The target is GrpE from Actinomycetes.

Target sequence: MHTTAGDGAAPEHTEAANPDRTDPESGRTEWGADMTVVGSEAVSDPLNRALAERAKLIELCMYALDRARSIGVAERLSEGMDGIGVKVLRPDGERFDPCHHEAAGTVDTDDPDRDGLIAETEVVGFADRDRLVRPPVVTVYQLVVAESPRSRR

Starting minibinder sequence: SRAHERALARFIRRLRRALRRAGLPATPEGIEELFRREPALYFYLAYFREEMGIPLEELARRARQ

A model of the two together, with the target as the first chain:
Amino acid sequence: MHTTAGDGAAPEHTEAANPDRTDPESGRTEWGADMTVVGSEAVSDPLNRALAERAKLIELCMYALDRARSIGVAERLSEGMDGIGVKVLRPDGERFDPCHHEAAGTVDTDDPDRDGLIAETEVVGFADRDRLVRPPVVTVYQLVVAESPRSRR
Amino acid sequence: SRAHERALARFIRRLRRALRRAGLPATPEGIEELFRREPALYFYLAYFREEMGIPLEELARRARQ
Repeated sequence: MHTTAGDGAAPEHTEAANPDRTDPESGRTEWGADMTVVGSEAVSDPLNRALAERAKLIELCMYALDRARSIGVAERLSEGMDGIGVKVLRPDGERFDPCHHEAAGTVDTDDPDRDGLIAETEVVGFADRDRLVRPPVVTVYQLVVAESPRSRR
Repeated sequence: SRAHERALARFIRRLRRALRRAGLPATPEGIEELFRREPALYFYLAYFREEMGIPLEELARRARQ
């Protein structure tokens, strides 16, 4: 995955705007040269291109879902992505796990059974089949007692 | 596991940035102070201690790198 526009990491201070002139392709192999080589791995170039294009379209769908104002549009996008193996992740109620989630804050609870559970998904995540593309951003229940624990000695 | 190592790497980057932003040192004491300001980080610390056996001093050491 040589991504182009979404990951301009090299010059970190160039500007805040994303440069869209970045070339998404690796450019290492000619189209025609790869197609004329009769070998198992030589024909993988069209597959690699298709996979890269698929990944870019998934990124666009994620962008669109993040900004959808209509429940119908959001549902349509989610269903479409699901049809190609991309799951929308909304792990409300699951146990927080840094391998799969990003915690952005906490919500107080007086229920000890909730401590460490995800209270709300603030930004959905995405998994492509079994690969985590983007972890969901969640808030996590934090147990507090009636008296503040910070005030104890 | 690879998932645990990736999660740890992401957390160390977040920790380093948060310490820098807060003007706190990459020491156990600085991380404890940051944790009071950002309670969500407690769940990361607890997880890595419980699941990977990584003490606070090691987290601080990695954040200094």

All structures and binding effects described here are computed predictions, with no experimental measurement behind them.

## Variant 1: positions 7 and 14

The edits are A to V at position 7 and R to Y at position 14, both in binder helix 1. A7 rests against target P98 and C99, and R14 hydrogen-bonds to the backbone of target A103. For this binder, the pair is predicted to hinder binding greatly. V7 keeps the alanine's contacts, but Y14 finds no stable partner, and the hydrogen bonds from binder R10 to target P98 and binder Y47 to target D97 disappear. Tyrosine probably cannot reproduce arginine's flexible reach, though valine may share the blame.

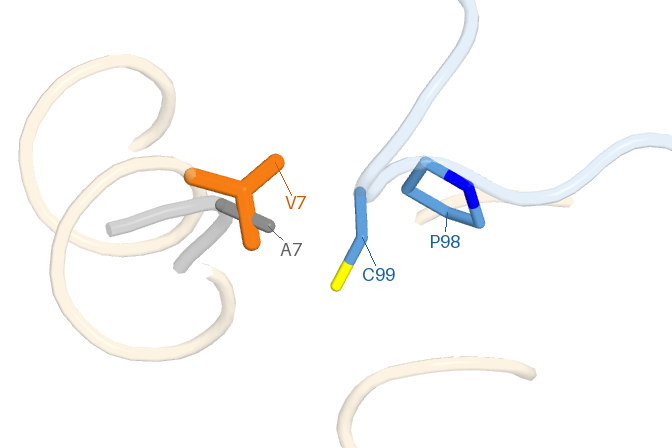
A to V at position 7, with the old side chain gray, the new one orange, and target P98 and C99 blue. Here and below, any dashes link polar atoms that lie close in one sampled model; the text counts only contacts that most of the models share.

## Variant 2: positions 3 and 48

A to K at position 3, in helix 1, accompanies F to W at position 48, in helix 3. A3 only grazes target C99, as F48 does target P98. Together the edits sharply lower predicted affinity relative to the incumbent. Both new residues remain marginal, while binder A7 leaves target P98 and binder R10 and R14 lose their bonds to the target backbone. The added bulk may unsettle helix 1.

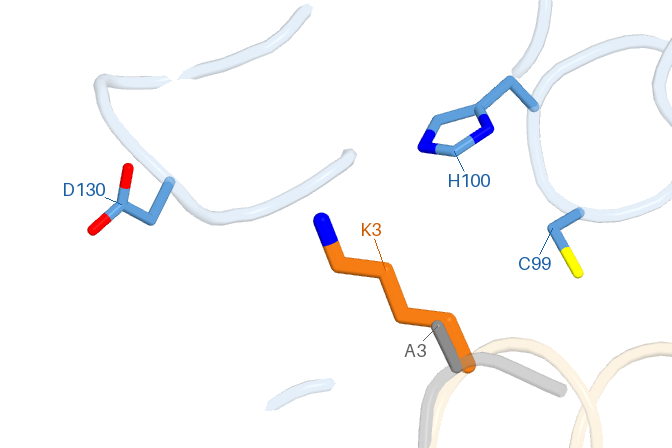
A to K at position 3, with target C99, H100 and D130.

## Variant 3: position 39

The single edit is P to Q at position 39, in helix 3, where proline brushes target T106 and Q142. Modelled binding is far down against the incumbent. Q39 makes the same faint contacts, yet binder A7 parts from target P98 and binder Y47 loses its bond to target D97. The local contacts do not explain this; proline's rigid backbone may help position the helix.

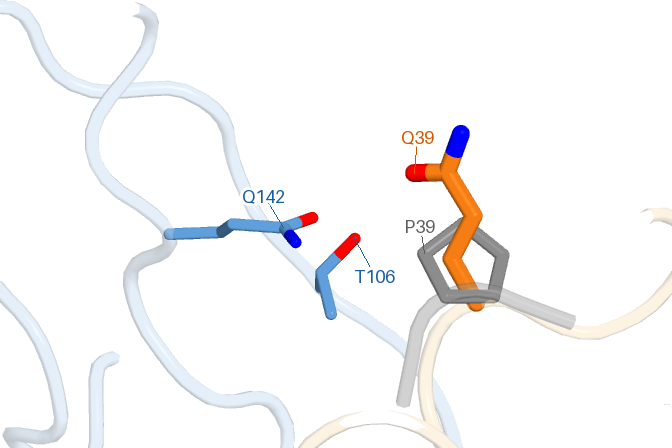
P to Q at position 39, with target T106 and Q142.

## Variant 4: positions 39 and 44

This variant combines P to M at position 39 with Y to D at position 44. P39 is peripheral, whereas Y44, also in helix 3, lies against target F96, P98 and A103 and hydrogen-bonds to the A103 backbone. The pair is a heavy loser in predicted binding, and no reliable bound arrangement emerges. Replacing an aromatic ring with a short, charged group on a nonpolar patch is a plausible cause.

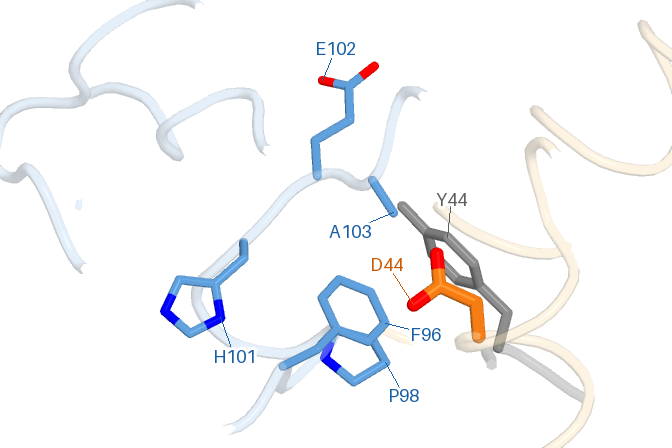
Y to D at position 44, overlaid on the incumbent's pose, with target F96, P98, H101, E102 and A103.

## Variant 5: positions 14 and 47

R to Y at position 14 returns with Y to R at position 47. R14 bonds to the target A103 backbone, while Y47, in helix 3, bonds to target D97 and leans on P98. These edits are expected to hinder binding severely. The binder cannot be placed with confidence. Arginine could in principle pair with target D97, but any such benefit appears insufficient here.

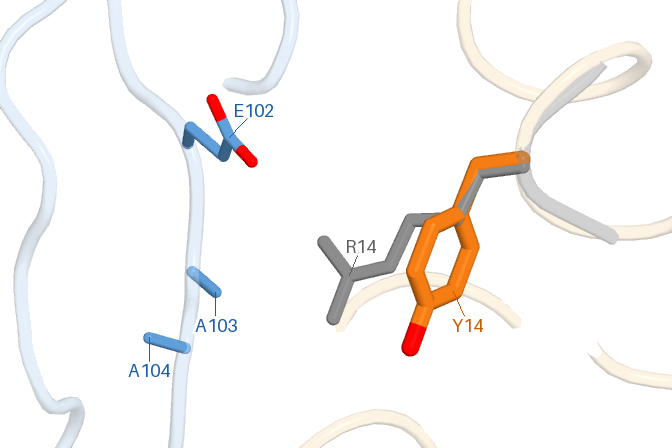
R to Y at position 14, overlaid on the incumbent's pose, with target E102, A103 and A104.

## Variant 6: positions 3 and 12

Helix 1 receives A to E at position 3 and I to L at position 12. A3 skims target C99, and I12 has no persistent target contact. The combination raises predicted affinity and becomes the incumbent. E3 settles against target C99 and hydrogen-bonds to H100, although the bond from binder Y47 to target D97 drops out. L12 stays off the interface, so glutamate is the likelier contributor, but this variant does not separate the two.

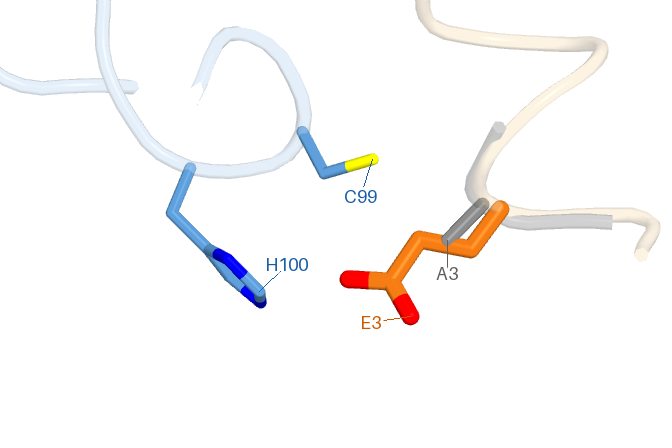
A to E at position 3, with target C99 and H100.

## Variant 7: positions 3 and 4

E to A at position 3 is paired with H to F at position 4. Both old residues sit against target C99, and E3 also bonds to target H100. Computed binding is down against the incumbent. A3 still meets C99 but cannot form the hydrogen bond, and F4 scarcely reaches C99. Either loss could account for the decline.

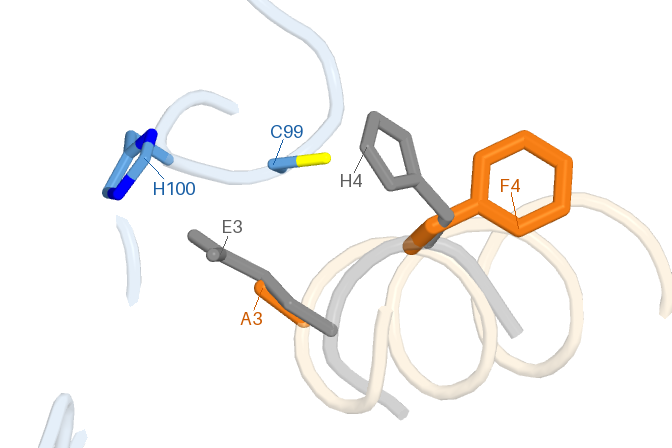
E to A at position 3 and H to F at position 4, with target C99 and H100.

## Variant 8: position 3

E to F at position 3 alone replaces the glutamate that contacts target C99 and H100. In predicted binding, it loses by a wide margin. F3 retains packing with C99, but the H100 bond is gone, as is a bond from binder R10 to the target C99 backbone. This site seems to suit a hydrogen-bond acceptor better than a large nonpolar ring.

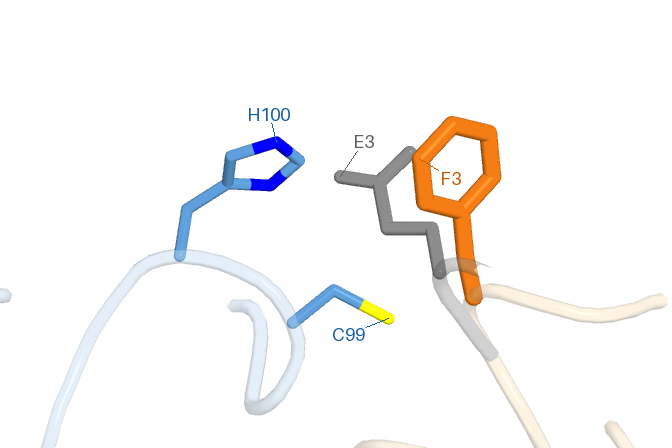
E to F at position 3, with target C99 and H100.

## Variant 9: positions 3 and 40

E to F at position 3 now comes with A to L at position 40. E3 engages target C99 and H100, and A40, in helix 3, fits against target A103 and G105. For this binder, the edits strongly hinder modelled binding. No dependable complex is obtained. Since the phenylalanine alone still allowed one, leucine probably adds a problem of its own.

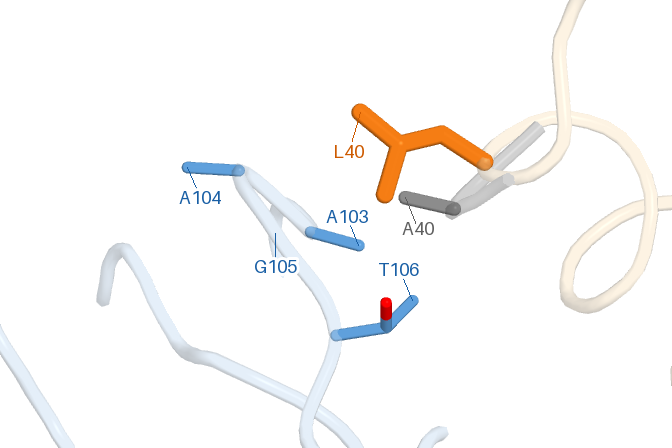
A to L at position 40, with target A103, A104, G105 and T106.

## Variant 10: position 34

The edit is L to V at position 34, a helix 2 residue with no lasting target contact. It raises predicted affinity and is carried forward in the new incumbent. V34 also stays clear of the target. Elsewhere, binder F48 closes onto target P98, and binder R10 gives up its bond to the target C99 backbone. The smaller side chain may adjust how the helices fit together, an indirect effect that the contacts cannot establish.

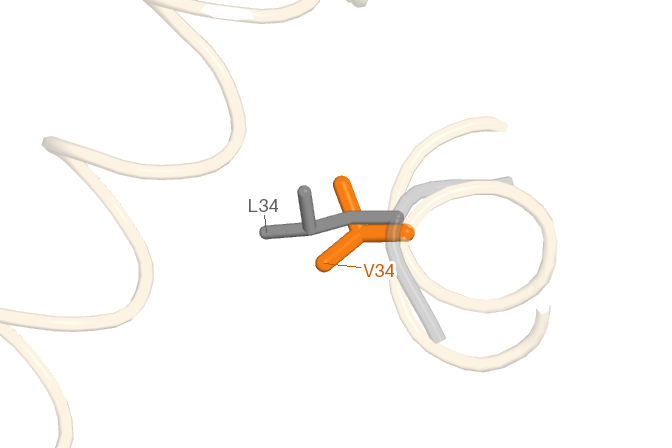
L to V at position 34, with no target residue near enough to draw.

## Variant 11: position 7

A to I at position 7 enlarges a residue that sits against target C99. Predicted binding falls far below the incumbent's. I7 reaches both target P98 and C99, but binder E3 loses its bond to H100, binder H4 its packing with C99, and binder R10 its bond to the P98 backbone. The branched side chain probably wedges helix 1 away from the target loop, gaining contact at its neighbours' expense.

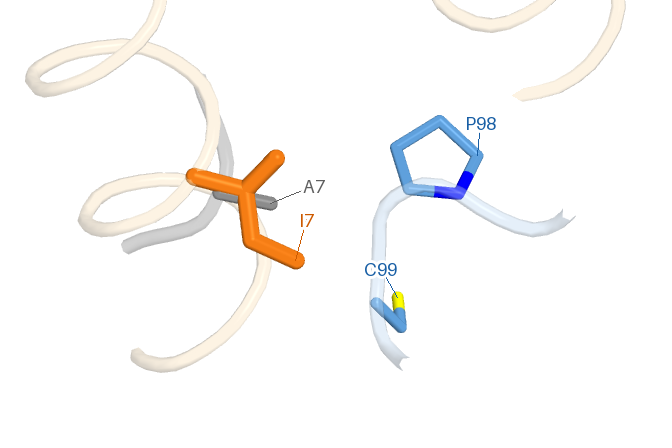
A to I at position 7, with target P98 and C99.

## Variant 12: positions 7 and 44

A to M at position 7 is combined with Y to V at position 44. A7 touches target C99, while Y44 covers target F96, P98 and A103 and bonds to the A103 backbone. The pair rates as a major loss for computed binding, leaving the binder's placement uncertain. Valine is nonpolar but lacks tyrosine's ring and hydroxyl, and methionine may crowd position 7.

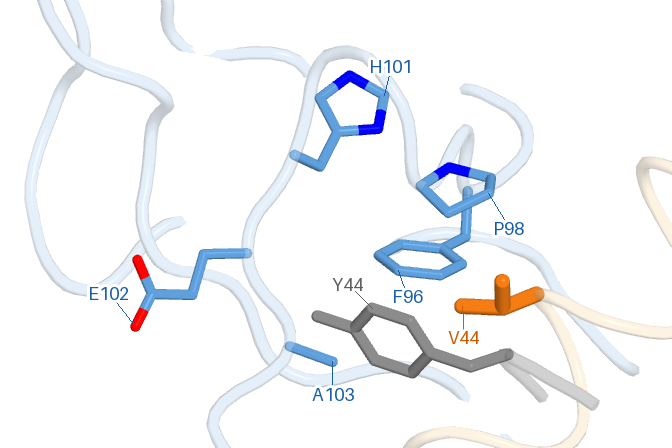
Y to V at position 44, overlaid on the incumbent's pose, with target F96, P98, H101, E102 and A103.

## Variant 13: positions 10 and 47

The edits are R to W at position 10, in helix 1, and Y to H at position 47. R10 bonds to the target P98 backbone. In this incumbent, Y47 again bonds to target D97 and lies along D97, P98 and C99. The edits are predicted to hinder binding substantially. W10 meets target E102 instead, H47 retains only P98, and binder E3 and R14 lose their hydrogen bonds. The new packing apparently cannot replace these polar links.

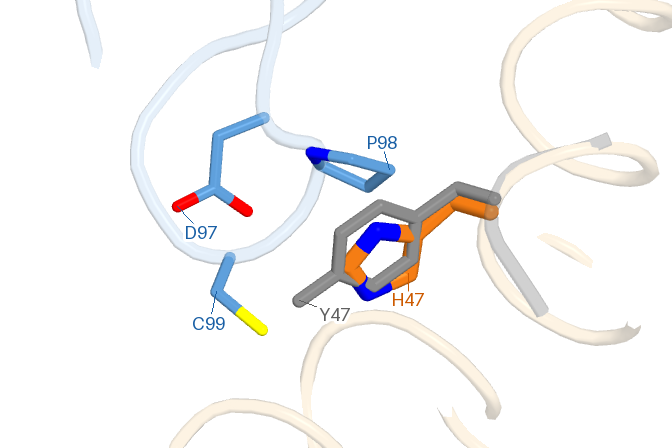
Y to H at position 47, with target D97, P98 and C99.

## Variant 14: position 40

A to L at position 40 is made alone, where alanine nestles against target A103 and G105. It lowers expected affinity steeply, and no convincing bound structure results. Alanine and glycine allow a helix to approach the target backbone closely, which probably leaves no room for leucine.

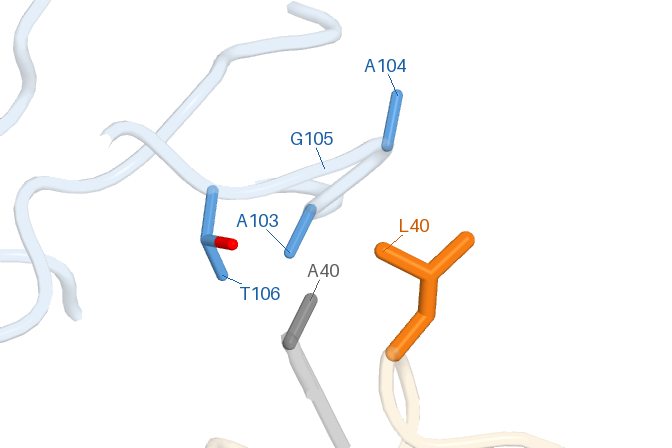
A to L at position 40, with target A103, A104, G105 and T106.

## Variant 15: positions 7 and 10

A to I at position 7 is joined by R to M at position 10. A7 contacts target C99, and R10 bonds to the target P98 backbone. Modelled binding is far down against the incumbent. I7 touches P98 and C99, M10 has no stable partner, and the E3 bond and H4 packing on the binder are lost as in variant 11. Binder F43 also leaves target G116. Binder R14 gains a salt bridge to target E102 and binder A40 reaches target A104, but crowding at position 7 may outweigh both.

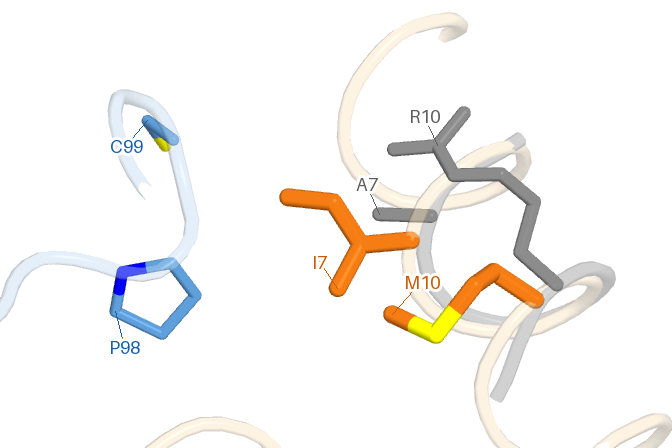
A to I at position 7 and R to M at position 10, with the old binder overlaid on the new pose beside target P98 and C99.

## Variant 16: positions 39 and 42

Helix 3 receives P to W at position 39 and Y to D at position 42. P39 lightly contacts target T106 and Q142, and Y42 has no consistent target partner. The pair loses heavily in predicted binding. The binder shifts, with W39 grazing target A104 and G105 and D42 grazing target Q142. Binder A40 comes away from target A103 and G105, suggesting that a close fit has been traded for glancing contacts.

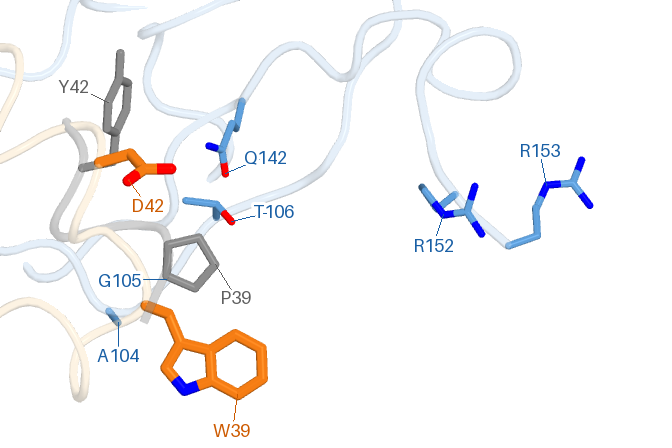
P to W at position 39 and Y to D at position 42, with target A104, G105, T106, Q142, R152 and R153.

## Variant 17: positions 39 and 47

P to A at position 39 accompanies Y to K at position 47. P39 borders target T106 and Q142, while Y47 spans target D97 to C99 and bonds to D97. For this binder, the edits greatly hinder computed binding. A39 loses contact, and K47 lies against target F96 and P98 without bonding to D97. Binder R14 and Y44 pick up target E102, and binder R10 moves its bond from target P98 to C99, but packing between binder E3 and target C99, and between binder A40 and target A103, is lost. A complementary charge seems a poor substitute for tyrosine's shape, although losing proline may also matter.

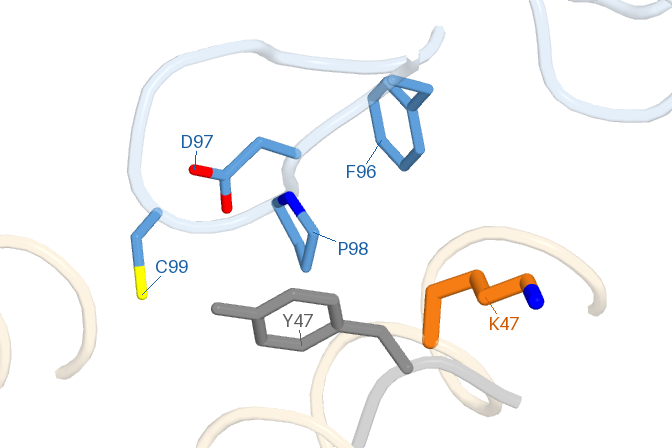
Y to K at position 47, with target F96, D97, P98 and C99.

## Variant 18: positions 39 and 47

P to N at position 39 and Y to N at position 47 replace the same proline near target T106 and tyrosine on target D97 to C99. They markedly lower predicted affinity, and the complex cannot be modelled reliably. Asparagine can form hydrogen bonds but is probably too short to stand in for Y47. The proline edit again prevents a clean attribution.

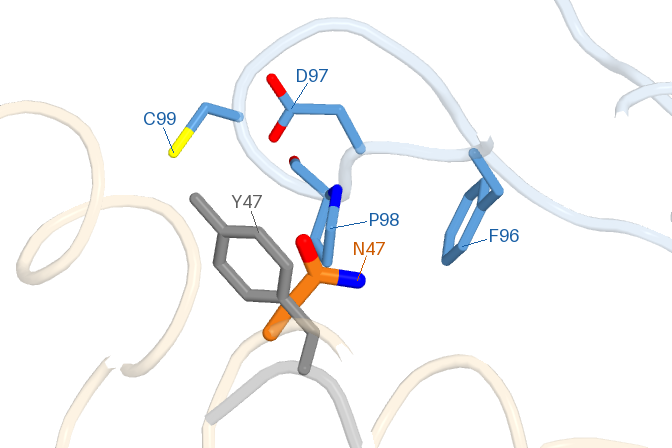
Y to N at position 47, overlaid on the incumbent's pose, with target F96, D97, P98 and C99.

## Variant 19: positions 32 and 45

E to A at position 32, in helix 2, is paired with L to W at position 45, in helix 3. E32 just reaches target R153, and L45 makes no sustained target contact. Predicted binding is up against the incumbent, and both edits are kept. Neither new residue engages the target steadily, so contacts leave the gain unexplained. Better packing within the binder is one possibility.

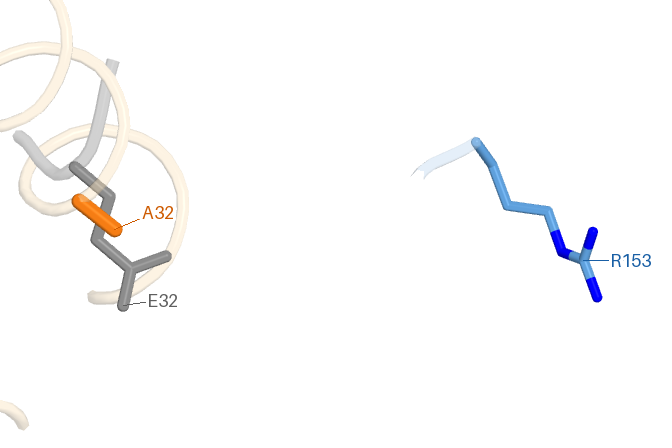
E to A at position 32, with target R153.

## The resulting design

Variant 19 is the best overall, with predicted binding far above that of the start. It carries A to E at position 3, I to L at position 12, E to A at position 32, L to V at position 34 and L to W at position 45, and its interface is modelled with confidence.

Final sequence: SREHERALARFLRRLRRALRRAGLPATPEGIAEVFRREPALYFYWAYFREEMGIPLEELARRARQ

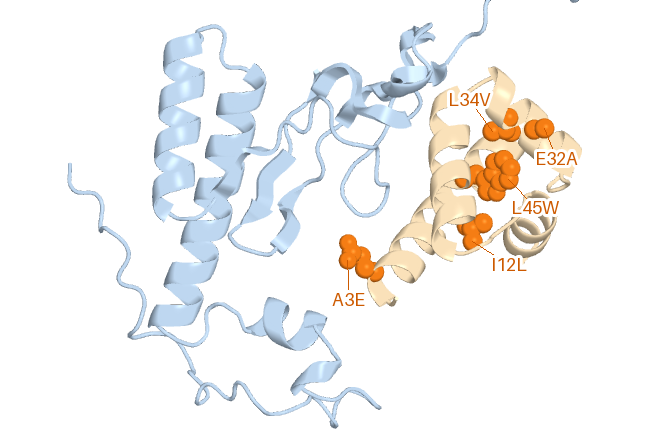
The final complex, with the target pale blue, the binder pale orange and side chains that differ from the start as orange spheres.

## What the predictions favor

The predictions favor aromatic side chains on binder helix 3, covering the target loop from F96 to A104 and the neighbouring strands. Binder F43, which was never edited, contacts target F96, T106, D115, G116, V140 and Q142. Binder Y44 and Y47 combine ring packing around target P98 with hydrogen bonds to the target A103 backbone and D97, respectively, and binder F48 adds packing on P98.

On helix 1, they favor glutamate at position 3 for target H100, histidine at position 4 against target C99, and arginine at position 14 for the target A103 backbone. Binder R10 is retained, though its bond to target P98 is not among the final contacts. Positions 4, 10, 14, 44, 47 and 48 were changed only alongside other edits, so their individual preferences are less certain.

Single edits support keeping alanine at binder positions 7 and 40 and proline at position 39. The changes to avoid are added bulk at those alanines, a large nonpolar ring at position 3, and replacement of the proline or either interface tyrosine. With these features preserved, edits away from the interface, such as L to V at position 34, can further improve predicted binding.